The target was the RCK C-terminal domain of the putative transport protein APJL_0985 from Actinobacillus pleuropneumoniae serotype 3.

Target sequence: QEFDNNQNQQKEGLDTLNVRLTNPNLGGLKLKEIPDFESHTVIYSRLKRNDQLIVPNVDTVLNVGDVLHLVGEKATLHKMQLILGE

Starting minibinder: NKKEIKLGFQDAFTQVQELIELANKSKQDSEFLLKLIKDEIKETFEVAKVNGGISDDLVKEAFELLDKAKSIKELIEAREKALNKFEEFLKSLQ

Co-folded model of the target and the binder:
């Protein structure tokens, strides 16, 4: 096919995304306090801070500037990107 | 430091359980999806190993169990087997 499906293979299934936390209203909150956390529709699988990776838990306190690695459905990842990065 | 090792691995196994449950809810049970979830689980264990000071042998054993899994059900079983090995290791630190 003429158009390579690389971008269109971003699809309906699970995907991953790295999002930098830039929303100042979320700094200082625990992971479980982020909007939509209760829906359990995305997994925060890793947190990068000062070039160090950790496995976060529900009580991990977030800092503005943290990079969060997310796993979830693509539509949910885009929603969370707007919340975390805005 | 047994308490820090225990907490770090408990967090990792909790997250692995959540990853498997997320995959189980997906309607796309494909080899691509299974590989994506396996890769995420392996990375979770690798980070926990670096932060928790656990031996390479335990992580390698967990990876071998996960690599054999060909379905979400088998991933559940692999997680439980790996967890049992970790619990035995934790007891040996006492």
């Amino acid at each position: 096919q003429e158009f390579d499906n690389n971008q269109n293979q971003q699809k309906e299934g699970l995907d991953t995304l790295n999002v930098r936390l830039t929303n100042p209203n979320l700094g200082g909150l625990k992971l479980k306090e982020i909007p939509d956390f209760e829906s359990h529709t995305v997994i925060y699988s890793r947190l990068k801070r000062n070039d160090q990776l950790i496995v976060p838990n529900v009580d991990t306190v977030l800092n503005v500037g943290d990079v969060l690695h997310l796993v979830g459905e693509k539509a949910t990842l885009h929603k969370m990107q707007l919340i975390l990065g805005e | 430091n047994k308490k820090e090792i225990k907490l770090g691995f408990q967090d990792a196994f909790t997250q692995v359980q959540e990853l498997i449950e997320l995959a189980n809810k997906s309607k796309q049970d494909s080899e691509f999806l299974l590989k994506l979830i396996k890769d995420e689980i392996k990375e979770t264990f690798e980070v926990a190993k670096v932060n928790g000071g656990i031996s390479d042998d335990l992580v390698k054993e967990a990876f071998e169990l996960l690599d054999k899994a060909k379905s979400i059900k088998e991933l559940i079983e692999a997680r439980e087997k790996a967890l049992n090995k970790f619990e035995e290791f934790l007891k040996s630190l006492q």

Nothing was measured in the lab: both the structures and the effect of each mutation were computed predictions.

The first round changed L to R at position 22, in the binder's helix 1, and predicted affinity decreased sharply. L22 had rested against the target's L14, I43 and V71, whereas the arginine variant could not be placed reliably. That hydrophobic patch probably had no way to accommodate a charge. The starting sequence remained the working design.

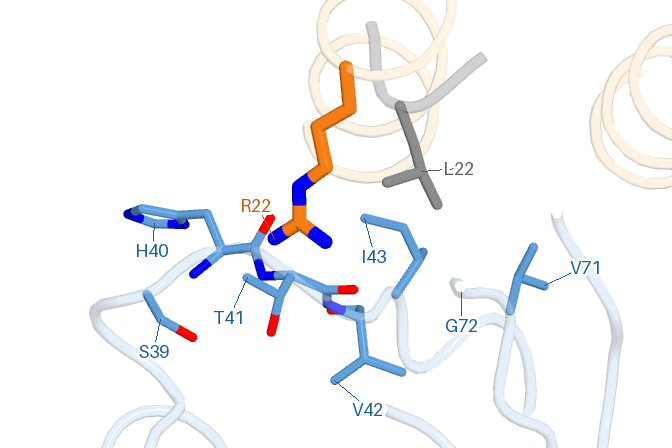
L to R at position 22, overlaid on the earlier pose near target H40, I43 and V71, with the old side chain gray, the new one orange and target residues blue. Only one of the repeated predictions is pictured each time, with dashes for its possible hydrogen bonds; the text follows the consensus of the predictions, so the two can differ.

Round two, S to A at position 26 in helix 1, was expected to give a much weaker binder. The serine had only grazed target E73, yet no dependable complex emerged without it. So marginal a contact did not explain the loss.

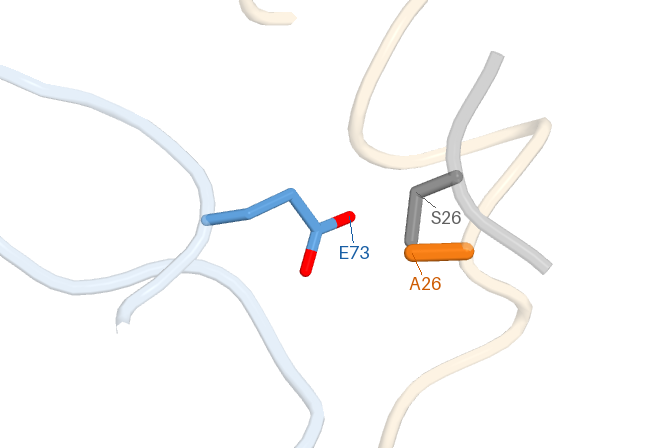
S to A at position 26, beside target E73.

In round three, T to I at position 44 in helix 2 greatly decreased predicted affinity. The threonine had leaned on target V55, and with isoleucine the binding mode became uncertain. The extra bulk may have fitted poorly into the interface as it then stood.

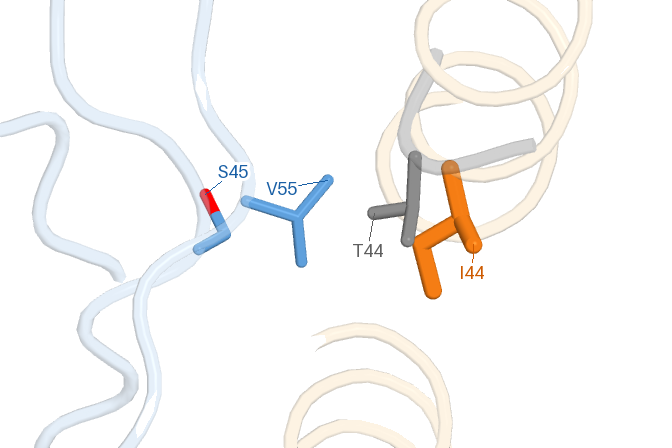
T to I at position 44, with target S45 and V55.

Round four tried E to L at position 43, also in helix 2, and predicted affinity fell steeply. E43 had lain against target R46, though without a salt bridge, and the variant had no trustworthy placement. A bulky nonpolar group was perhaps a poor neighbour for that arginine.

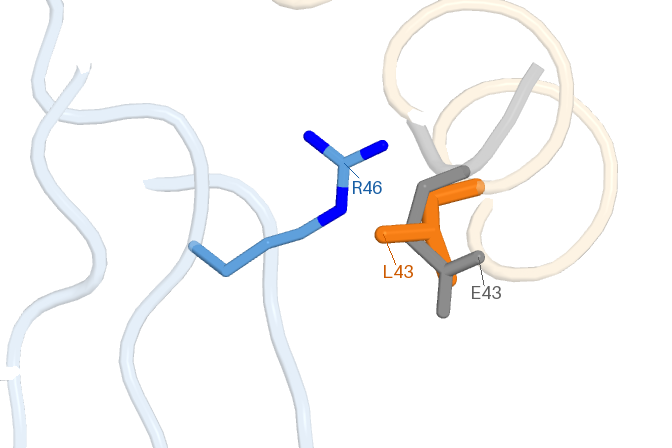
E to L at position 43, next to target R46.

Round five paired E to L at position 43 with V to T at position 47, and the result was expected to be a far weaker binder. L43 touched target R46 and H69. V47 had nestled among target R46, L53, I54 and V55, but threonine kept only the L53 packing and hydrogen-bonded to R46. Binder D11 also let go of target N57. The new contacts apparently did not repay these losses.

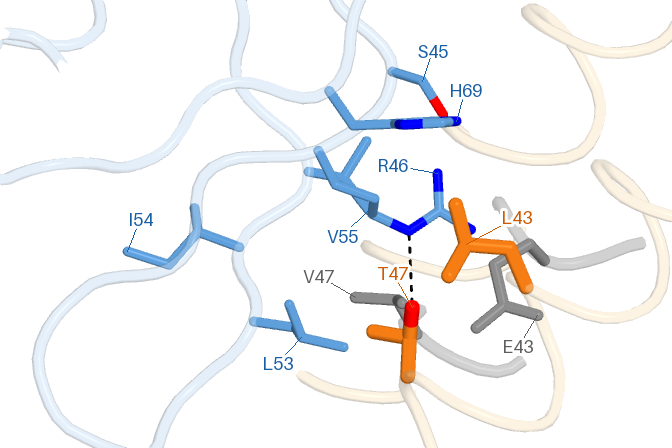
E to L at position 43 and V to T at position 47, among target R46, L53, V55 and H69.

With E to D at position 40 and V to L at position 47, round six brought a large decrease in predicted affinity. From helix 2, E40 had formed a salt bridge to target R46, hydrogen-bonded to S45 and H69, and touched T16 and V71. Aspartate may have been too short for that network, or leucine too large for the valine's site; there was no reliable structure to consult.

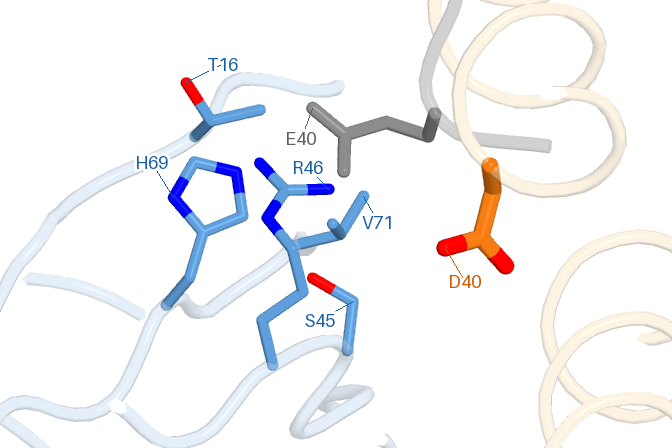
E to D at position 40, overlaid on the earlier pose with target S45, R46 and H69.

Round seven combined S to M at position 26 with N to T at position 51, and predicted affinity dropped heavily. N51, in helix 2, had hydrogen-bonded to the backbone of target L53, which threonine might not reach. The variant's placement was unresolved, however, and position 26 had already proved sensitive.

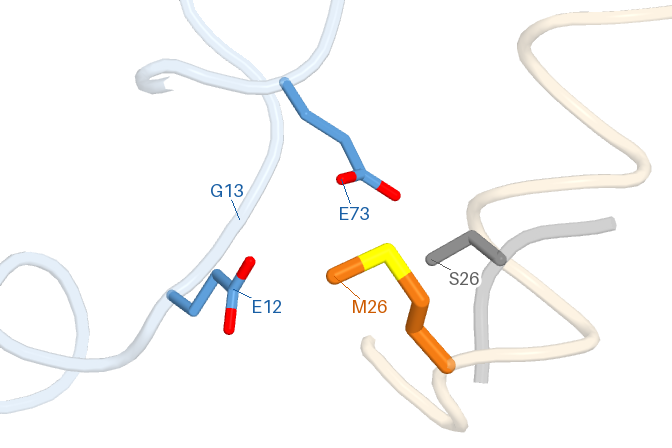
S to M at position 26, near target E12, G13 and E73.

D to P at position 11 and E to R at position 40 made up round eight, which was expected to yield a much weaker binder. D11 had hydrogen-bonded to target N57, and E40 had paired with target R46. No credible complex remained. Proline could have distorted helix 1, while arginine would have set like charges together. The working design was still the starting one.

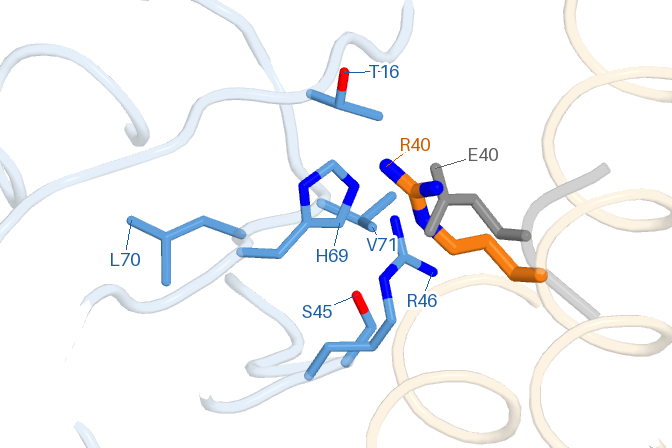
E to R at position 40, overlaid on the earlier pose with target T16, R46 and H69.

Round nine changed E to N at position 18 in helix 1, and predicted affinity increased. Both side chains merely brushed target I43, although binder L36 gained a contact with target T16. Removing a charge beside the hydrophobic patch may have helped. N18 entered the working design.

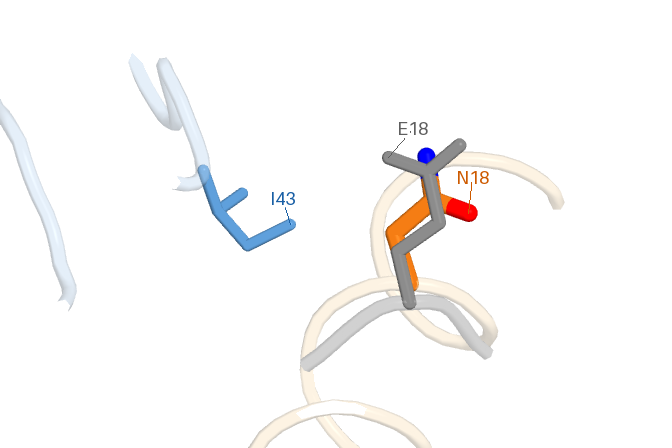
E to N at position 18, beside target I43.

In round ten, L to F at position 19 and L to P at position 22 decreased predicted affinity severely. Both leucines had covered target I43 and V71, and the variant found no convincing fit. A crowded ring or a proline-kinked helix could each have been responsible, and the leucines stayed.

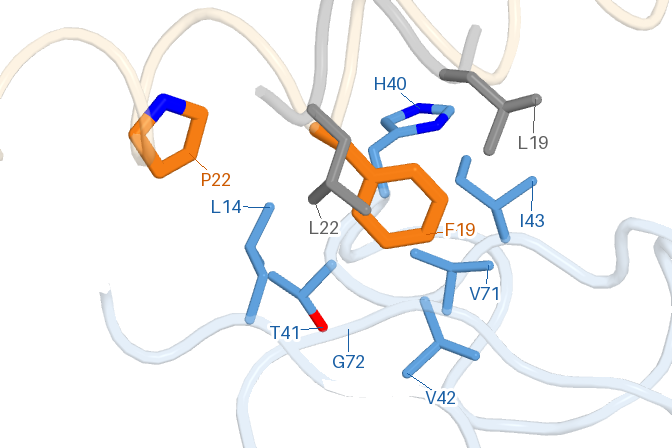
L to F at position 19 and L to P at position 22, overlaid on the earlier pose with target L14, I43 and V71.

Round eleven introduced G to T at position 8 and Q to I at position 15, both in helix 1, giving what was expected to be a stronger binder. T8 reached target V55, where glycine had made no lasting contact. I15 gave up the glutamine's contact with V55 and its hydrogen bond to the target's Y44 backbone, settling against S45 and P56. Binder N51 added a bond to the backbone of target V55. The new contacts plausibly outweighed those lost, and both mutations were carried forward.

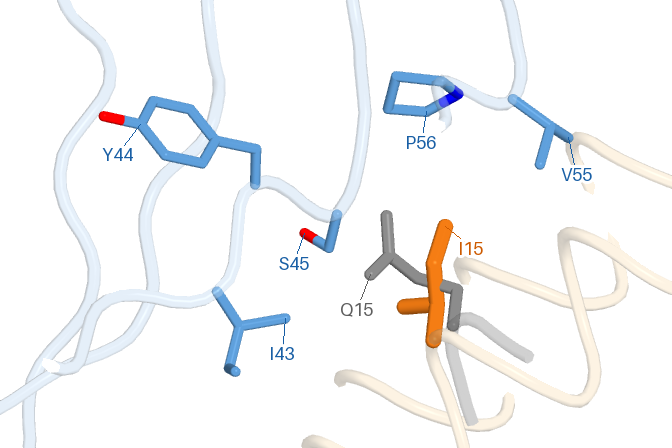
Q to I at position 15, with target Y44, S45, V55 and P56.

Round twelve made D to L at position 11 and Q to N at position 28, in the loop after helix 1. Predicted affinity decreased. Leucine still touched target N57 but could not hydrogen-bond to it, and residue 28 only skimmed the target before and after. Binder T8 and I15 also slipped off target V55 and P56, respectively, suggesting that D11 had helped position the helix. Neither mutation was kept.

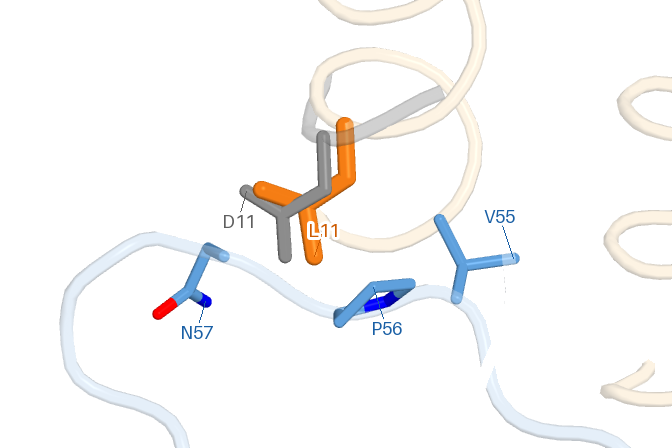
D to L at position 11, near target V55, P56 and N57.

In round thirteen, T to I at position 44 with A to L at position 62 increased predicted affinity. I44 packed against target S45, which threonine by then hardly reached. Binder E40 regained a hydrogen bond to that serine, and L22 returned to target I43. L62, in helix 3, made no persistent target contact. Since isoleucine alone had fared badly in round three, its effect probably depended on L62 or on the intervening helix 1 mutations. The pair joined the working design.

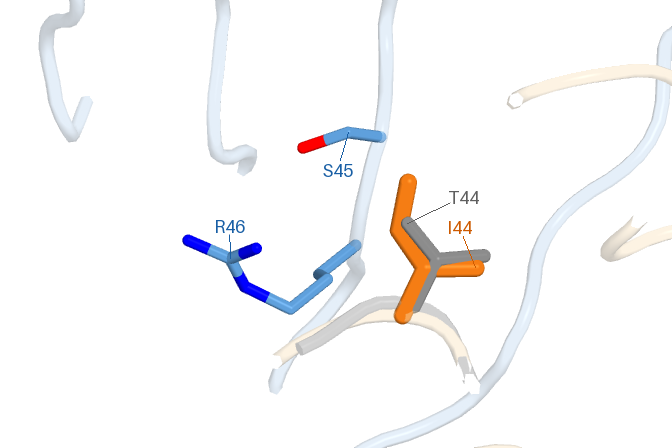
T to I at position 44, with target S45 and R46.

Round fourteen, Q to G at position 10 and K to A at position 68, left predicted affinity about the same. These sites, in helices 1 and 3, had no steady hold on the target before or after, which likely explained the tolerance. The mutations were not adopted.

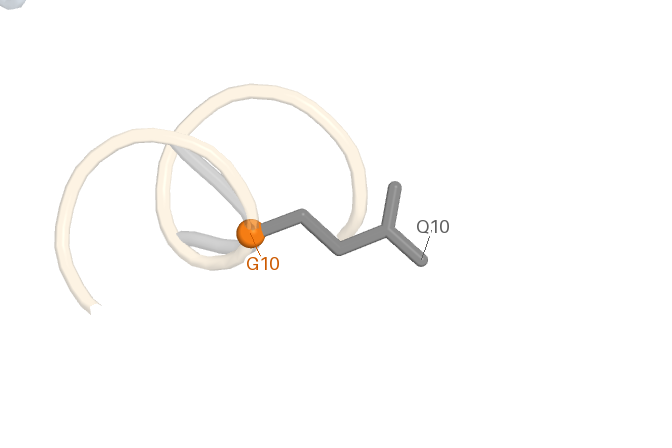
Q to G at position 10, with no target residue near enough to show.

Round fifteen changed Q to D at position 28, and the binder was expected to be roughly as strong as before. The loop lost its contact with target G13, while binder L36 picked up target T16. The loop contact seemed dispensable, but Q28 stayed.

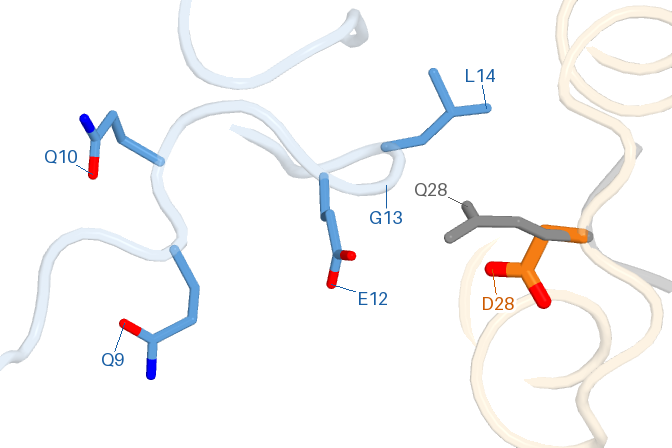
Q to D at position 28, near target E12, G13 and L14.

After E to G at position 43 in round sixteen, predicted affinity was essentially unchanged. Glycine gave up most of the contact with target R46, so the penalty in round four more likely came from adding leucine than from removing glutamate, although the background had since changed. The working design kept E43.

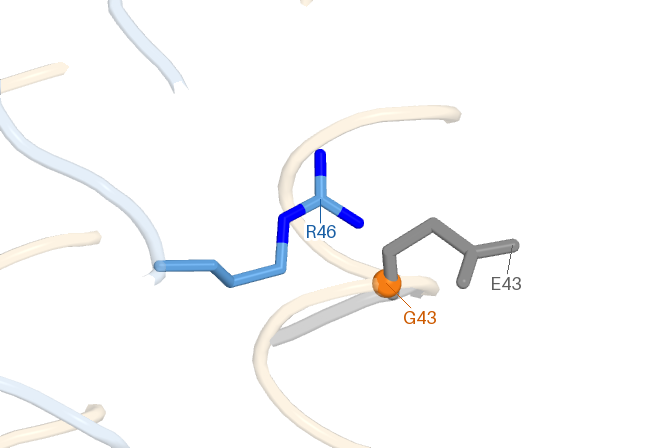
E to G at position 43, next to target R46.

The best design came from round thirteen and carried the new residues T8, I15, N18, I44 and L62. Its interface was confidently predicted, and it was expected to be a far stronger binder than the start.

Final design: NKKEIKLTFQDAFTIVQNLIELANKSKQDSEFLLKLIKDEIKEIFEVAKVNGGISDDLVKELFELLDKAKSIKELIEAREKALNKFEEFLKSLQ

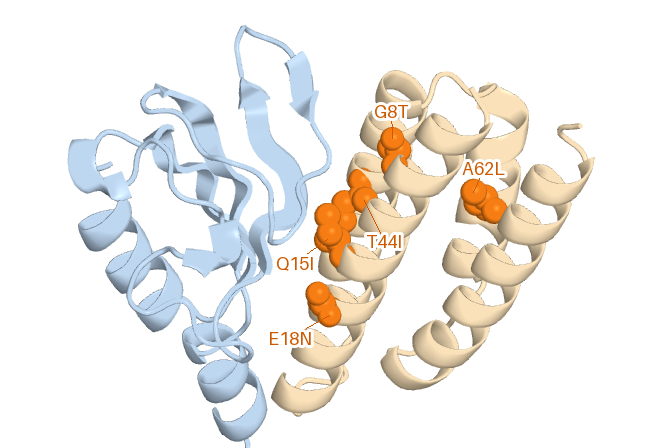
The final complex, with the target pale blue, the binder pale orange and side chains that differ from the start as orange spheres.

Overall, the predictions favored two helices laying aliphatic side chains across the target's strands and adjoining loops. Binder leucines 19, 22 and 33 covered the target's L14, I43 and V71 patch, and V47 fitted against target R46 and L53 through V55. T8, I15 and I44 extended the packing over target S45, V55 and P56, though each arrived with a second mutation. Three polar anchors were retained: glutamate at 40 for target S45, R46 and H69, aspartate at 11 for target N57, and asparagine at 51 for the target backbone. Neutral asparagine was preferred to glutamate at 18, and serine was best left at 26.

The predictions disfavored a charge in the hydrophobic patch, leucine at 43, and isoleucine at 44 without supporting changes. On the less direct evidence of paired mutations, they also argued against proline in helix 1, a shortened or charge-reversed residue at 40, and replacing V47. Binder positions 10, 28 and 68 appeared to offer more freedom.